Researcher: The surface this nanobody covers on an actinomycete cytochrome P450 is mostly helical, with leucines and a valine among charged side chains and neighbouring loops.

The target sequence is: MHPSSTLLDPDYRVPVPDVGDRGMAWLRSHVARFSEGPDHVRRRELVVGLLSDLDADPRPGEDPTACLLRTLGRPASFAADVASIALAYHPHLPTTPEADAAVERFVDEYGERSETVAAVICVLVQAHAGTHALIGALRDGDDRAPVPATRRIAPGGEVVEVDLADAHFGRGAHACPGEALGRRLAEAALT

The starting binder is: QVQLVETGGGLVQAGGSLRLSCATSGFTYSFYIMGWYRQAPGKERELVASIIESETIKYADSVKGRFTISRDNAKNTISLEMNSLKPDDTAVYYCNIRHFLIKGRENWGQGTQVTVSS

Here is the predicted structure of the unmutated complex.
């Protein structure tokens, strides 16, 4: 694996999928996680802004995704949709009819197909994945990275894995902006 | 804490003009739909004008061509320019902001009286 310092090198990029108009193809092409350059700056500002407006107050034993949906004032039934999207989130994974339908239900709930709606889905999906991994590590009593590695495209086009053992929430431009929130959600879930 | 403070109301003769301002603080503009509503005695509160994140402006049919909503991000203000005022425009005017993504997160100002005499 490459060292975590690779995440500071701008020549190592995240995947940037072709623009899509529906479902997962639309979502993947409009979230900060799969963006570079000016698109990434704009979309990350939306994510950071949303996190600053969220005032999540998790209850003892509450599922992290359920807490975030409650904080957003959105139906708890969307938790299944978040999980479906999370399973098909990364561009190297196949999409599924369930994930595509889940994205479209979010678009219908918010009434528009925009980078702003992509940002709220991004926050929910990435928090879902990150908090579940963190809960696992905490239950095991293990001071391990919740996600052990992440993927980048090297300057020559090769996909490389980057070790997160010393950077549990990433580094550089794509570092997780929600570490404190994620830890609070995971810890509350275990109480 | 989000705060909304309206100014600029008052008494004006028909055909006159007023400019309402709403000082806003404590929120990120990119996530809020902002607007002006009005409520005349015995009537329901109605939308007058709004600014949506995509910068689409919506106007009530009764005010189109006469009223202009604008915002100044540097000063954190939302304004309503009201021209060619009619007695039917008499109402309490309220500034409103509503979070686009967080349902139920909405704030109202205290309102400012506009009275248009004939």

Modeller: Every structure and binding change here is a computational prediction, not an observation. Numbering is sequential along each chain, with no antibody scheme.

Researcher: The first binder mutant has histidine in place of both Thr28 and Glu53, lysine in place of His99 and tyrosine in place of Leu101. Thr28 and Glu53 only graze the target. In CDR3, His99 hydrogen-bonds to target Asp53, and Leu101 rests against target Leu50, Tyr110, Thr116 and Val120.

Modeller: It is predicted to bind far worse, with no reliable placement. Losing His99's bond may contribute, but the swaps can't be separated.

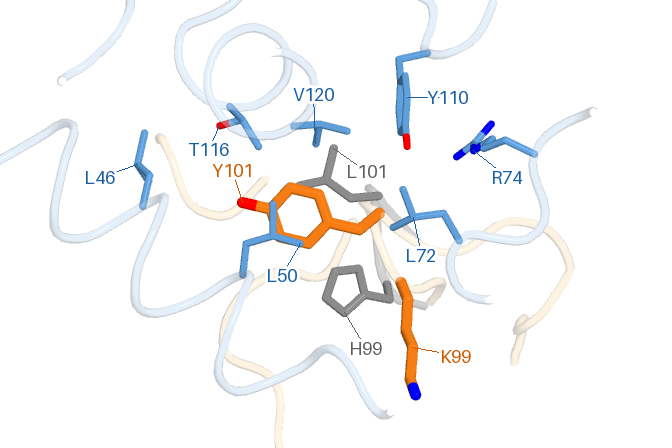
Tyrosine in place of Leu101 and lysine in place of His99, with old side chains gray, new ones orange and target residues, including Leu50 and Tyr110, blue. Here and below, any dashes link polar atoms that lie close in one sampled model; the description keeps to bonds found in a majority of the models.

Researcher: What about tryptophan in place of Lys103? This CDR3 lysine bonds backbone to backbone with target Leu72 and lies against target Gly73 and Arg74.

Modeller: That swap is predicted to be harmful. The backbone bond and Gly73 contact survive, but packing on Arg74 goes, as does binder Phe100's on target Val117. Those losses may outweigh removing a like charge.

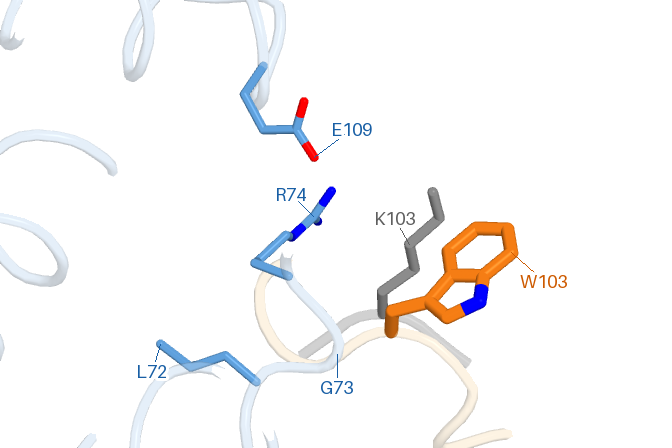
Tryptophan in place of Lys103, with target Leu72, Gly73 and Arg74.

Researcher: And asparagine in place of Phe31, tyrosine in place of Phe100, threonine in place of Leu101 and glutamine in place of Lys103? Phe31, in CDR1, covers target Leu46, Gly49, Leu50 and Thr116; Phe100 meets target Glu112, Thr116 and Val117.

Modeller: Binding is far less likely, by the model, and no dependable pose emerges. Polar asparagine may suit those leucines poorly, though it isn't isolated.

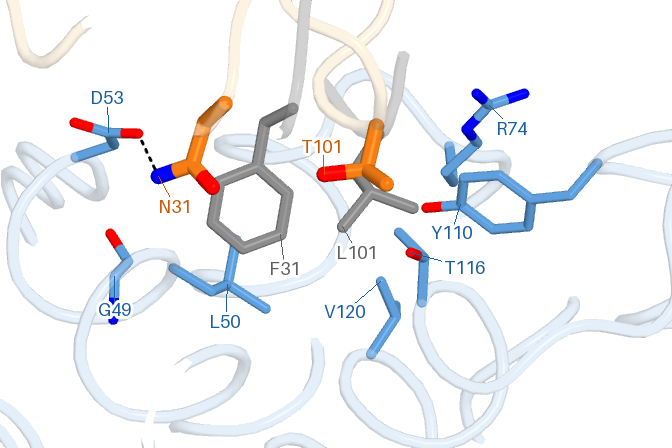
Threonine in place of Leu101 and asparagine in place of Phe31, with target Leu50 and Tyr110.

Researcher: Phenylalanine in place of Ile102, which sits in CDR3 against target Asp53 and Leu72?

Modeller: This mutant is predicted to bind worse. Its position is uncertain; perhaps a ring fits badly where branched isoleucine sits.

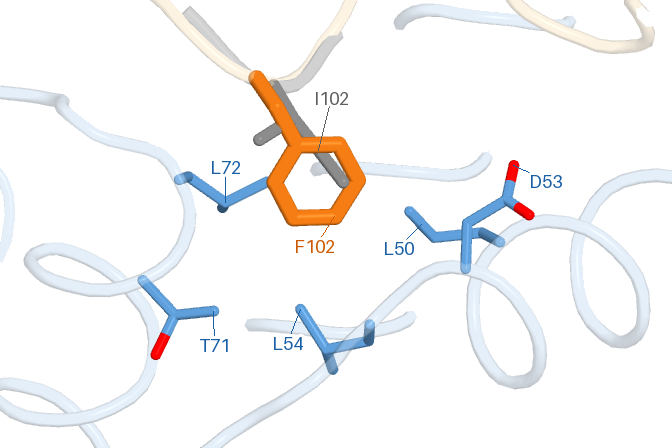
Phenylalanine in place of Ile102, with target Asp53 and Leu72.

Researcher: Take lysine in place of Ser30, valine in place of Glu53, tyrosine in place of Leu101 and isoleucine in place of Lys103. Ser30 just brushes target Leu46.

Modeller: Together they are predicted to be harmless but no help, so the start remains the current lead. Tyr101 keeps leucine's contacts and adds a hydrogen bond to target Thr116's backbone, while Ile103 keeps the bond to target Leu72. Largely preserved contacts probably explain the tie.

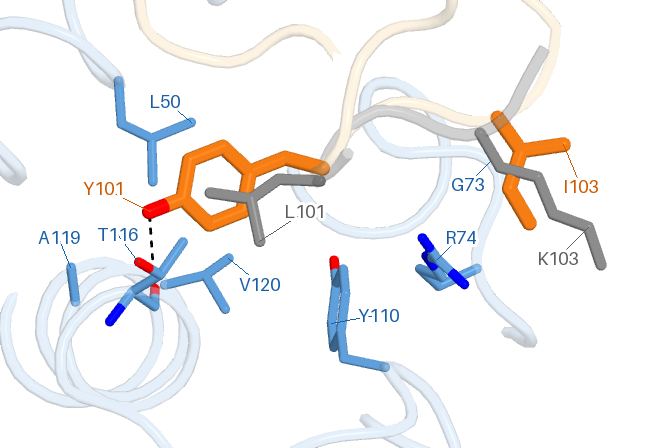
Tyrosine in place of Leu101 and isoleucine in place of Lys103, with target Arg74 and Thr116.

Researcher: Tryptophan in place of Ile102, against target Asp53 and Leu72?

Modeller: The prediction is far worse binding, with no trustworthy pose. The larger ring fares worse than phenylalanine, suggesting limited room.

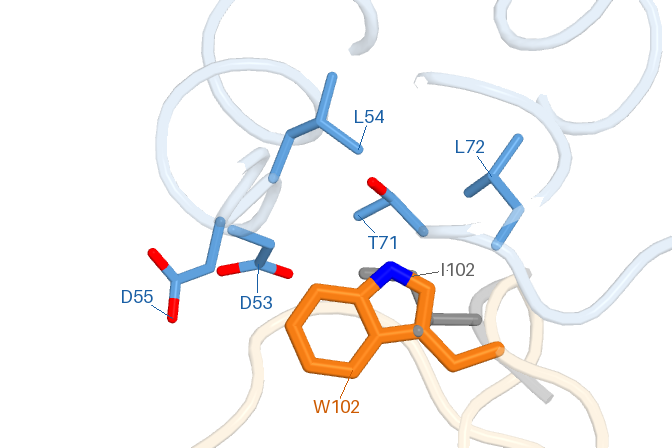
Tryptophan in place of Ile102, with target Asp53 and Leu72.

Researcher: Alanine in place of Leu101? Besides its side-chain packing, that leucine has backbone hydrogen bonds to target Arg74 and Tyr110.

Modeller: This mutant is predicted to bind better and becomes the current lead. Ala101 loses the packing but keeps those bonds, so the backbone seems to matter most. The contacts don't clearly explain the gain.

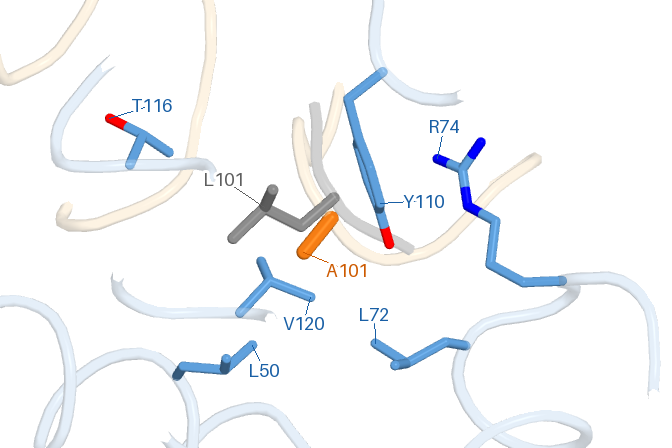
Alanine in place of Leu101, with target Leu50, Arg74 and Tyr110.

Researcher: On that lead, what of serine in place of Thr28, valine in place of Ser30, glycine in place of Ile102 and arginine in place of Lys103? Ile102 now touches target Asp53, Leu54 and Leu72.

Modeller: It is much less likely to bind, by the model, and can't be placed reliably. Glycine may cost packing and loosen the loop, though other swaps could contribute.

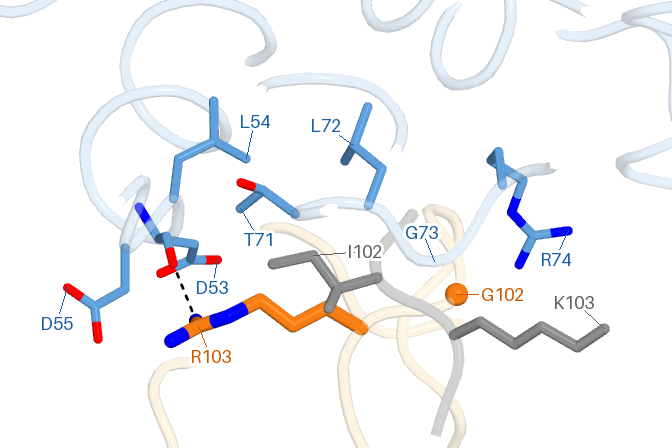
Arginine in place of Lys103 and glycine in place of Ile102, with target Leu72 and Arg74.

Researcher: Serine in place of Phe100, whose ring reaches from CDR3 to target Tyr110, Glu112, Thr116 and Val117?

Modeller: It is about as likely to bind, by the model, so the current lead stays. Ser100 makes only glancing contact, and binder Arg105 loses a salt bridge to target Asp55. Despite its packing, the ring appears dispensable here.

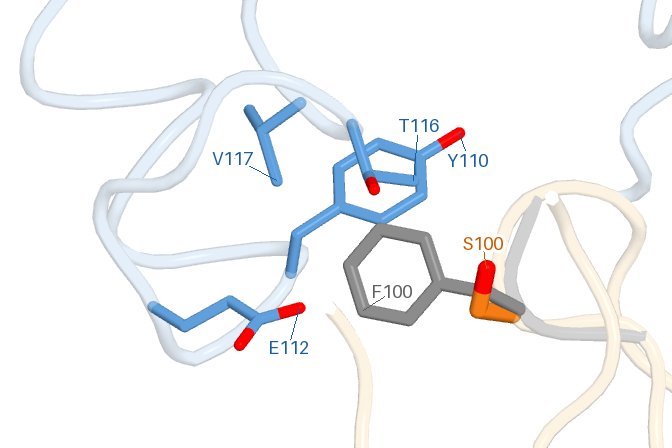
Serine in place of Phe100, with target Tyr110, Glu112, Thr116 and Val117.

Researcher: Consider arginine in place of Tyr32, tyrosine in place of His99, leucine in place of Phe100 and glutamine in place of Ile102. Tyr32 skims target Asp53, which His99 and Ile102 both contact.

Modeller: The combination is predicted to be very harmful. No convincing pose results; disturbing several neighbours of that aspartate is a plausible cause.

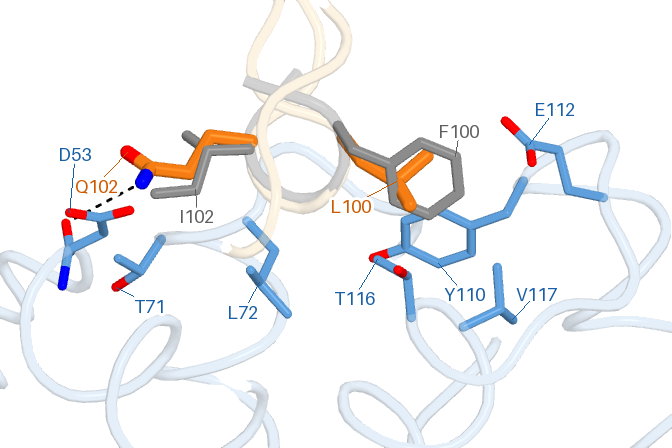
Leucine in place of Phe100 and glutamine in place of Ile102, with target Asp53, Leu72, Tyr110 and Thr116.

Researcher: Arginine in place of Ser30, the CDR1 residue lightly touching target Leu46 and Gly49?

Modeller: The swap is predicted to be helpful and joins Ala101 in the current lead. The binder shifts, Arg30 forms a salt bridge with target Glu45, and binder Ile52 meets target Thr116. Arginine's reach and charge may help, as may the new seating.

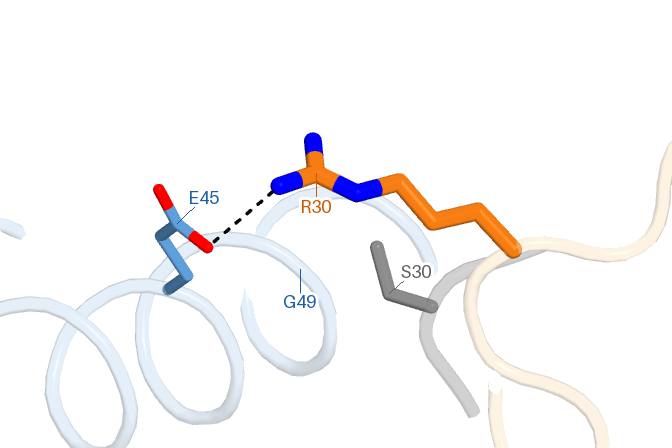
Arginine in place of Ser30, with target Glu45 and Gly49.

Researcher: Now serine in place of Arg30, leucine in place of Phe31, alanine in place of Phe100 and proline in place of Lys103? Both phenylalanines touch target Leu46, and Lys103 still bonds to target Leu72.

Modeller: Predicted binding is far worse. The binder moves, losing the Glu45 bridge and the Leu72 bond. Proline has no backbone hydrogen to donate, which may explain part of this.

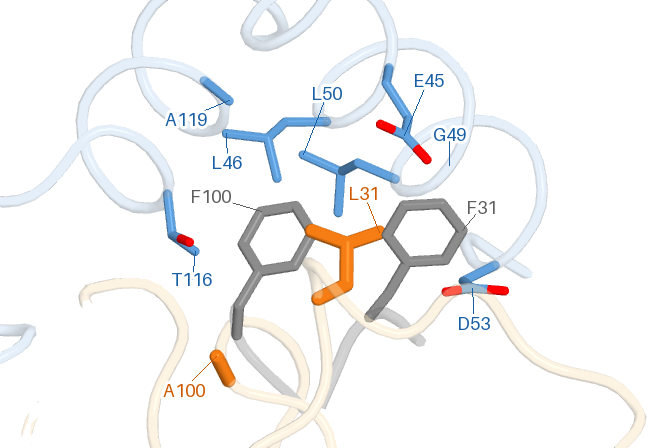
Leucine in place of Phe31 and alanine in place of Phe100, with target Leu46, Leu50 and Thr116.

Researcher: Serine in place of Ile52, which leans from CDR2 onto target Thr116?

Modeller: By the model, it is less likely to bind. The pose changes, binder Ser52 hardly reaches target Glu112, and binder Arg98 loses its salt bridge to that glutamate. Isoleucine may steady this particular seating.

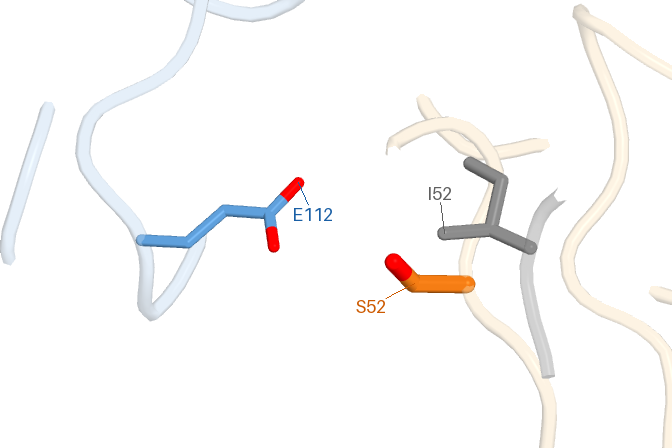
Serine in place of Ile52, with target Glu112 and the old binder overlaid on the new pose.

Researcher: How about leucine in place of Phe31, serine in place of Ile52, aspartate in place of Glu53 and lysine in place of Arg105? Phe31 covers target Glu45, Leu46 and Gly49; Arg105 hydrogen-bonds to target Asp53's backbone.

Modeller: This mutant is more likely to bind, by the model, and becomes the current lead. In a shifted pose, Leu31 covers target Leu46, Gly49 and Leu50, and Lys105 lies against target Asp53. Binder Arg30 trades its salt bridge for packing on target Arg42. Leucine may suit that greasy helix face, but no single swap earns the credit.

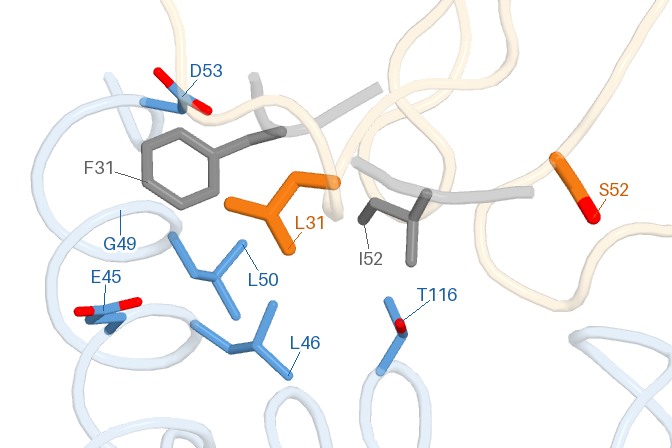
Leucine in place of Phe31 and serine in place of Ile52, with target Leu46, Leu50 and Thr116.

Researcher: And phenylalanine in place of Tyr29, glycine in place of Glu55, proline in place of Ile57 and alanine in place of Phe100? Only Phe100 has steady contacts, with target Tyr110, Glu112, Thr116 and Val117.

Modeller: The set is predicted to be helpful and is carried forward. Ala100 makes little contact, while binder Ser52 gains a hydrogen bond to target Glu112, and binder Asp53 one to target Thr116. Together the swaps may let CDR2 settle closer.

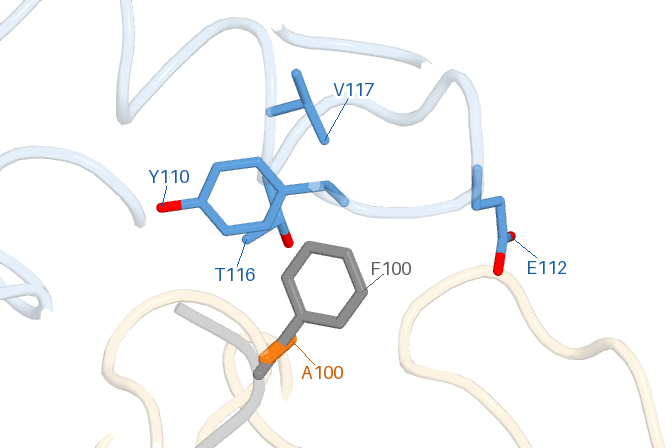
Alanine in place of Phe100, with target Tyr110, Glu112 and Thr116.

Researcher: Lysine in place of Leu31, which covers target Leu46, Gly49 and Leu50?

Modeller: It is predicted to bind far worse. Lys31 gains a salt bridge to target Asp53 and a hydrogen bond to target Gly49's backbone, but leaves both leucines, and packing elsewhere is lost. Polar bonds apparently can't replace that hydrophobic cover.

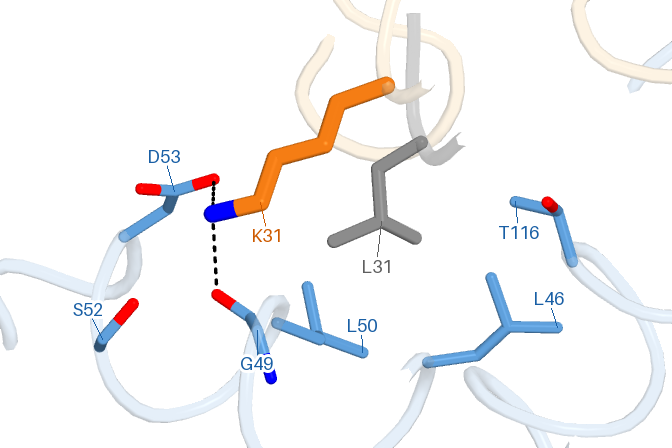
Lysine in place of Leu31, with target Leu46, Gly49, Leu50 and Asp53.

Researcher: Which design is best overall?

Modeller: The current lead, predicted to bind far better than the start, with a confidently modelled interface: QVQLVETGGGLVQAGGSLRLSCATSGFTFRLYIMGWYRQAPGKERELVASISDSGTPKYADSVKGRFTISRDNAKNTISLEMNSLKPDDTAVYYCNIRHAAIKGKENWGQGTQVTVSS

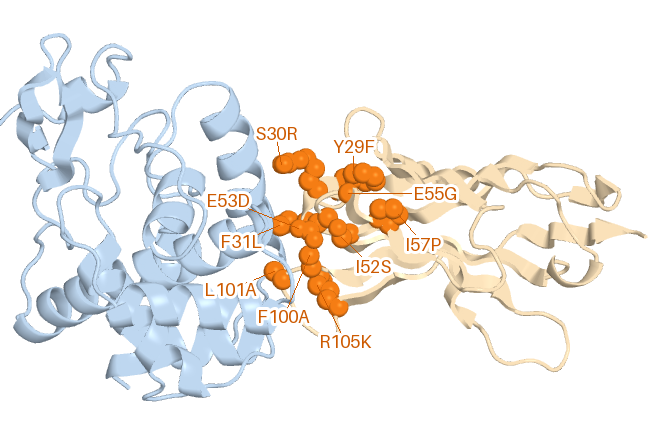
The final complex, with the target pale blue, the binder pale orange and side chains differing from the start as orange spheres.

Researcher: What does this target want from a binder?

Modeller: The predictions favor a hydrophobic side chain at binder position 31, over target Leu46 and Leu50, with arginine beside it at 30. In CDR3 they favor isoleucine at 102, alanine at 101, and backbone bonds from 101 and 103 to target Arg74, Tyr110 and Leu72. His99 keeps its bond to target Asp53, though no swap isolates its value. Position 100 needs no ring, and small polar CDR2 residues suit target Glu112 and Thr116 when accompanied by other swaps. The predictions disfavor lysine at 31, aromatic rings at 102, and tryptophan or, probably, proline at 103.